# Side-chain swaps in a minibinder against a TIGR03086 family protein

The target is a TIGR03086 family protein from Actinomycetota.

Target sequence: MEMFERAASAASELARSVRPEQMGLATPCSEWNVAALLEHMAGGPRYLFGALQVGGESVGRWPEPAVIDAVVSRLGEPGALDRRCLSPAGFEWSVAEAVAGTAMDQLIHTWDLAVALGVDRTLDAEVTDAVVSMFLPQMPDVGRQAGFVGPAVEVGADPSPQDVLLGAMGRDPRR

Starting binder: MRADVRREVRRYLRRIVRLAGKGDYDSASRVARELLKYARENGVRRVDVIKLANEVAAEEGVNPFKIFPLIAYIMVEPD

Predicted structure:
Amino acid sequence: MEMFERAASAASELARSVRPEQMGLATPCSEWNVAALLEHMAGGPRYLFGALQVGGESVGRWPEPAVIDAVVSRLGEPGALDRRCLSPAGFEWSVAEAVAGTAMDQLIHTWDLAVALGVDRTLDAEVTDAVVSMFLPQMPDVGRQAGFVGPAVEVGADPSPQDVLLGAMGRDPRR
Amino acid sequence: MRADVRREVRRYLRRIVRLAGKGDYDSASRVARELLKYARENGVRRVDVIKLANEVAAEEGVNPFKIFPLIAYIMVEPD
């Protein structure tokens, strides 16, 4: 749970820093300006509350800290991670898999948002290492087949785990 | 990580990977909970357990998609 909480908290913290005049800025996601990216990221906790079949949106509105705190609390309940739910692609998986996928989504989109805002884009190194170890290479190919991830980007010699992840997810880490 | 701890973590992982490879996720999850308790008691980071799981799956010839539910569980399981 600690790694999900770290990724989700970093995403919500950066989202809270966005000013109204920045909402129209372009992001590395060609389909989304900052406003659209934030709306997608808000969907992460919303998806997890739905996967757990519990009401959680009454605790506040993302990116308020109470939202992540509430979803983490519910995920820590006995048997929560073993429950079955639908993936975003419509196939059945476990809540544990839903949480892991949401952590990766929040991590990657934190980078996208940081790029758009022109701020430090360094991601949590331990969380990034875990995501790379867990998801590569299989999950980016699933995202490409679904149309959510562009072609992989070459990252040069001796890339960092962050560069590996970004390249696999269709981002140029030098951008 | 001490060599004896690494051997024990790998021993757990071989059992987990073989069970997941057969589709016995209930047994694999039970053994995974035991492994995570052992890892906490011995200061083994979750990311290192995940890396060893990938190594063991490759050694055992088990399809990575078959072990993903257990690797996800290892990443996200609470204390």

All structures and binding effects described here are computed predictions rather than measurements.

## 1. Ile50Val

Shortening binder residue 50, in helix 3, is predicted to be beneficial. Valine keeps isoleucine's contacts with target Ser133 and Met134, so the gain may come from the surroundings settling differently. Binder Lys51, Met75 and Glu77 now reach target Ser133, Ala130 and Leu81, respectively, although binder Val47 leaves Ala130 and Glu77 loses its backbone hydrogen bond to target Met1. This variant becomes the running best.

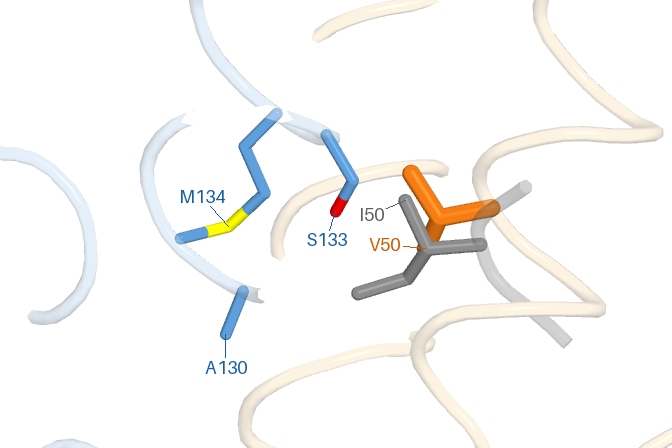
Ile50Val beside target Ala130, Ser133 and Met134, with the old side chain gray, the new one orange and target residues blue. In every panel, a dashed line is a polar contact in that particular model; some don't hold up in repeat predictions, and the text doesn't count them.

## 2. Val47His

This swap is computed to be unfavorable. Binder Val47, in helix 3, rests against target Asp129, whereas the histidine variant has no reliably modelled binding position. The larger ring may not fit there, and valine stays.

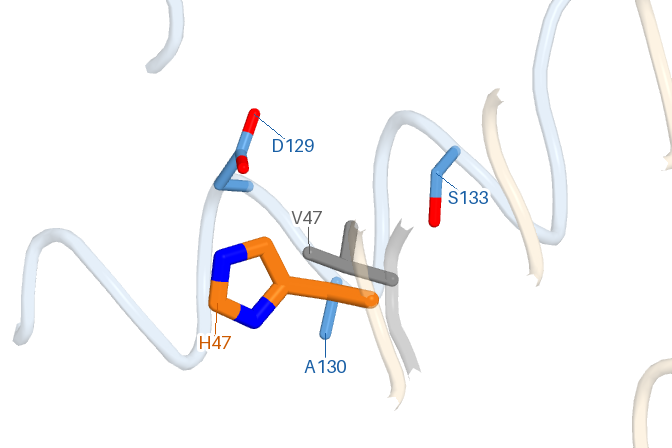
Val47His with target Asp129, Ala130 and Ser133.

## 3. Arg45Tyr

Tyrosine at this binder loop position is predicted to be deleterious. Arg45 only grazes target Asp129, so direct contacts hardly explain why the modelled complex becomes uncertain. Losing a longer-range attraction to that acidic residue is one possibility. Arginine is kept.

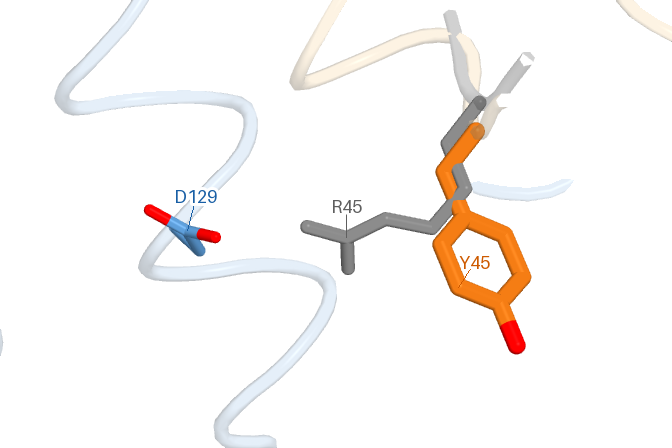
Arg45Tyr near target Asp129.

## 4. Met75Asn

The computed effect is strongly unfavorable. Binder Met75, in helix 4, lies against target Met3, Ala130 and Met134, and with asparagine no dependable docking emerges. A short polar amide probably cannot fill this greasy patch or recover the cost of shedding its water. Methionine remains.

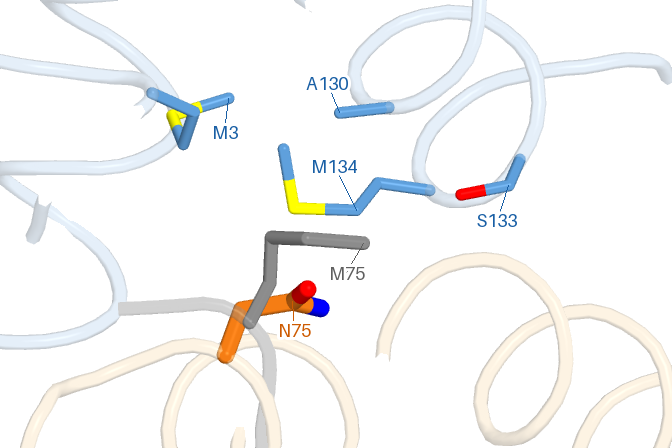
Met75Asn, overlaid on the running best's pose, with target Met3, Ala130, Ser133 and Met134.

## 5. Phe68Glu

Glutamate here is predicted to be strongly deleterious. Binder Phe68, also in helix 4, contacts target Glu97, Met134, Phe135 and Met139, while the variant cannot be placed with confidence. The likely problem is trading a broad nonpolar ring for a charge among hydrophobic residues, possibly worsened by repulsion from Glu97. The swap is dropped.

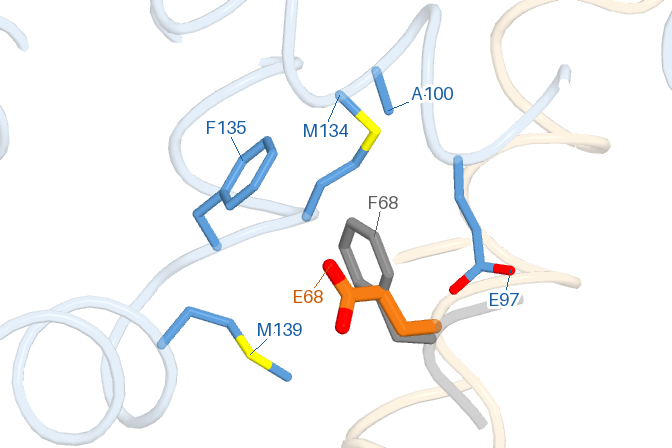
Phe68Glu, overlaid on the running best's pose, with target Glu97, Met134, Phe135 and Met139.

## 6. Asn54Val

This helix 3 swap is computed to be strongly unfavorable. Binder Asn54 hydrogen-bonds to the backbone of target Ser133. Valine's side chain cannot make that bond, which may be why the variant lacks a convincing bound arrangement. Asparagine is retained.

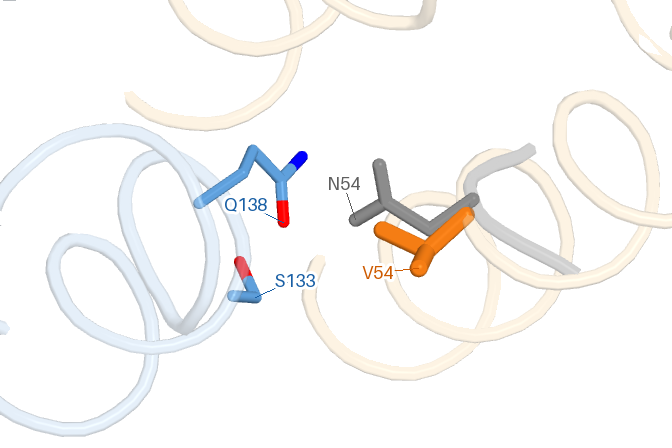
Asn54Val, overlaid on the running best's pose, with target Ser133 and Gln138.

## 7. Val50His

A strongly deleterious effect is predicted for histidine at binder position 50. Valine sits against target Ser133 and Met134, and its replacement leaves the binding geometry unresolved. With valine ahead of isoleucine and histidine far behind, the site seems to suit a compact nonpolar group. Val50 stays.

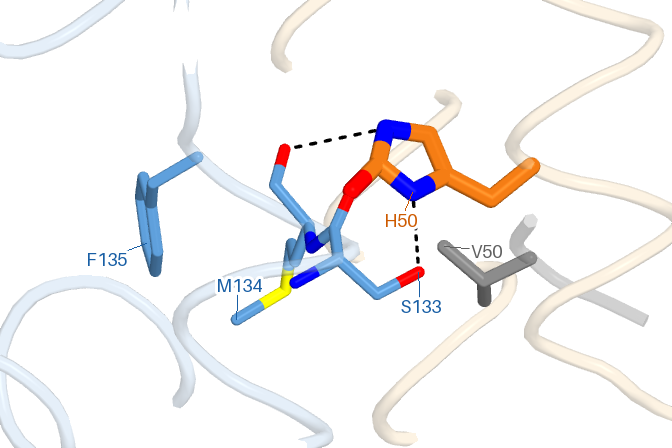
Val50His with target Ser133, Met134 and Phe135.

## 8. Ile71Lys

Lysine at this helix 4 position is computed to be strongly favorable. Binder Ile71 simply leans on target Met134. Lysine preserves that contact and adds hydrogen bonds to the backbone of target Ser133 and Met134. Its hydrocarbon stem plausibly stands in for isoleucine while its amino group reaches exposed carbonyl oxygens.

Binder Phe68 also picks up target Trp93, while binder Lys51, Ala72 and Glu77 lose contact with target Ser133, Ala96 and Leu81, respectively. The running best now carries Ile50Val and Ile71Lys.

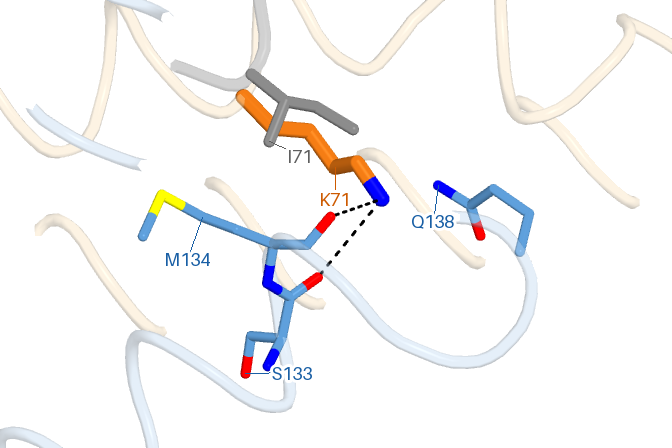
Ile71Lys with target Ser133, Met134 and Gln138.

## 9. Phe68Lys

This variant is predicted to be strongly deleterious. The new lysine forms a salt bridge with target Glu97 but gives up the ring's packing against target Trp93, Met134, Phe135 and Met139. Binder Phe65 also loses Met139, and contacts gained farther along the binder do not compensate. Since both charges fare badly at position 68, lost hydrophobic packing is the likelier shared cause. Phenylalanine is kept.

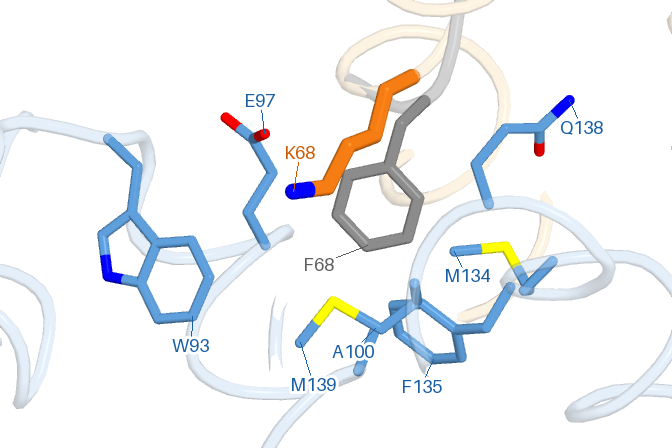
Phe68Lys with target Trp93, Glu97, Met134, Phe135 and Met139.

## 10. Ala72Trp

Enlarging binder residue 72 to tryptophan is computed to be strongly unfavorable. Alanine sits against target Glu97, and the variant yields no trustworthy complex. The bulky indole probably keeps helix 4 from lying close to the target. The running best is unchanged.

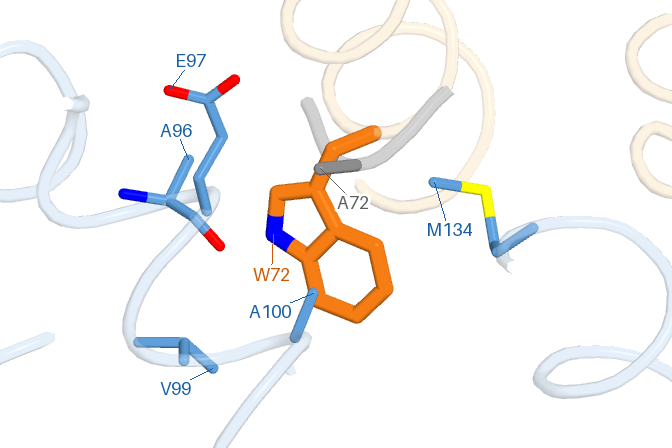
Ala72Trp with target Ala96, Glu97, Val99, Ala100 and Met134.

## 11. Phe65Thr

The prediction for this swap is neutral. Binder Phe65, early in helix 4, touches target Gln138, Met139 and Val142, whereas threonine reaches only Gln138. The lost contacts apparently contribute little, a reminder that not all aromatic packing matters equally. The swap is not carried forward.

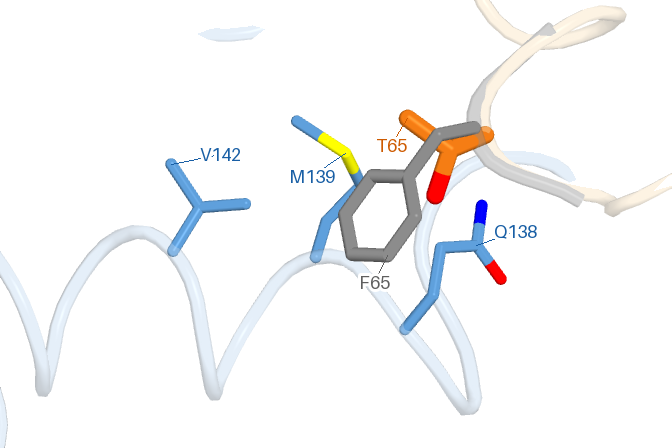
Phe65Thr with target Gln138, Met139 and Val142.

## 12. Tyr73Leu

Leucine at this helix 4 position is predicted to be beneficial. In the running best, binder Tyr73 only brushes target Asp82 and Ala96. Leucine nestles against target Leu81 and Ala96, and binder Pro78 gains contact with target Met1. The smaller aliphatic side chain seems to match this nonpolar patch better than a long, flat phenol. Tyr73Leu joins the running best.

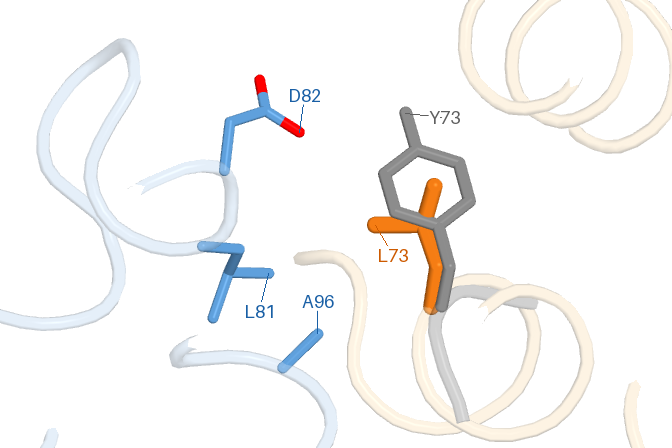
Tyr73Leu with target Leu81, Asp82 and Ala96.

## 13. Glu77Phe

This swap in the binder's tail is computed to be neutral. Glu77 has only glancing contact with target Met1 and Leu81, while Phe77 makes a backbone-to-backbone hydrogen bond with Met1. Binder Pro78 shifts from Met1 to target Gly76, and binder Asp79 approaches the similarly charged target Glu2. These changes may offset one another, and glutamate stays.

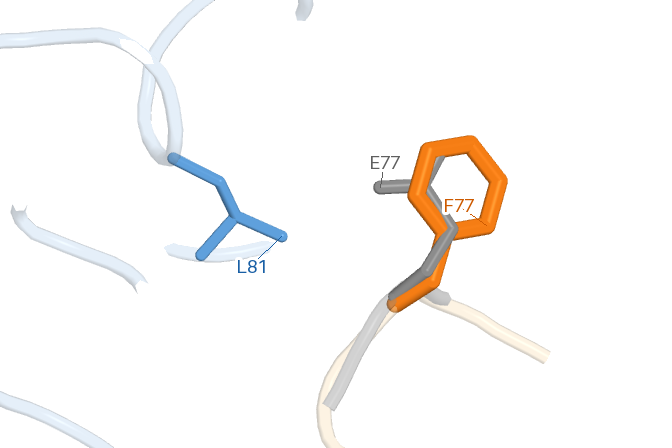
Glu77Phe near target Leu81.

## 14. Ala72Ser

Serine at binder position 72 is predicted to be neutral. It keeps alanine's contact with target Glu97 and adds target Ala96, while binder Val47 regains target Ala130. Set beside the tryptophan result, this suggests that small size matters more here than modest polarity. Alanine is retained.

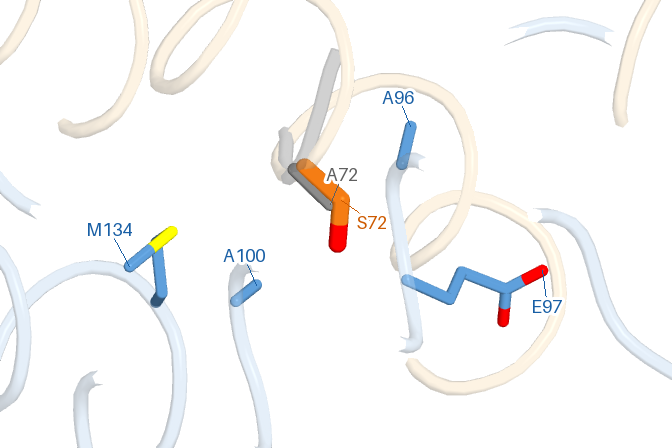
Ala72Ser with target Ala96, Glu97, Ala100 and Met134.

## 15. Phe65Tyr

Adding a hydroxyl to binder Phe65 has a neutral computed effect. Tyrosine maintains the packing against target Gln138, Met139 and Val142 and adds a hydrogen bond to the Gln138 backbone. That bond may merely replace one with water. As with threonine, the position looks tolerant, and phenylalanine remains.

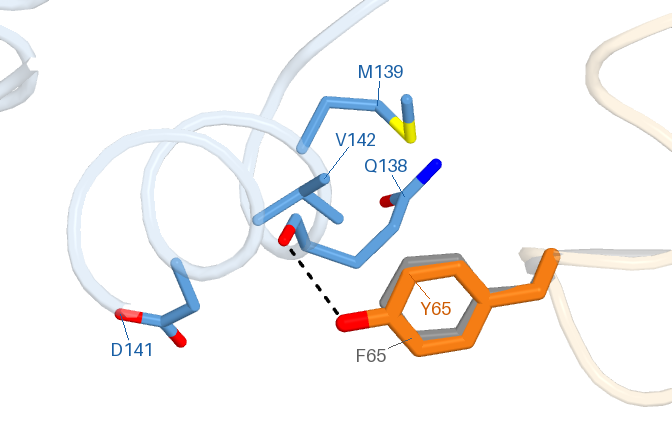
Phe65Tyr with target Gln138, Met139, Asp141 and Val142.

## The overall best design

The best design combines Ile50Val, Ile71Lys and Tyr73Leu. Its predicted binding is far more favorable than the starting binder's, and its interface is modelled with confidence.

Final binder: MRADVRREVRRYLRRIVRLAGKGDYDSASRVARELLKYARENGVRRVDVVKLANEVAAEEGVNPFKIFPLKALIMVEPD

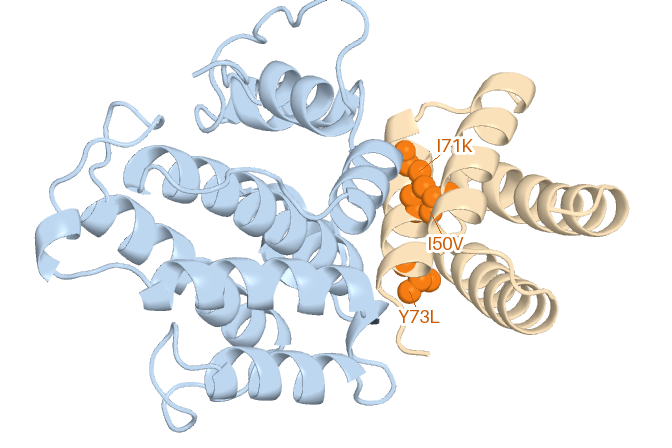
The final complex, with the target pale blue, the binder pale orange and the side chains from Ile50Val, Ile71Lys and Tyr73Leu as orange spheres.

## What this target wants from a binder

The predictions favor a largely hydrophobic face on binder helix 4. Phe68 covers target Trp93, Met134, Phe135 and Met139, Met75 meets target Met3, Ala130 and Met134, and Leu73 fits target Leu81 and Ala96. Binder Val76 extends this face, though no variant tests it.

Around target Ser133 and Met134, they favor side chains that hydrogen-bond to the backbone, next to a compact binder Val50. In the final model, binder Asn54 bonds to Ser133 and Lys71 to Met134. Near target Asp129, binder Val47 and Arg45 are preferred over the ring-bearing replacements tried. Salt bridges from binder Arg33 and Lys51 to target Asp82 and Asp129, respectively, are modelled but untested.

On the binder, the predictions argue against charge at 68, a short polar residue at 75, loss of the hydrogen bond at 54, and bulky rings at 47, 50 or 72. Alanine or serine suits 72, while 65 and 77 tolerate the swaps tried without a predicted gain.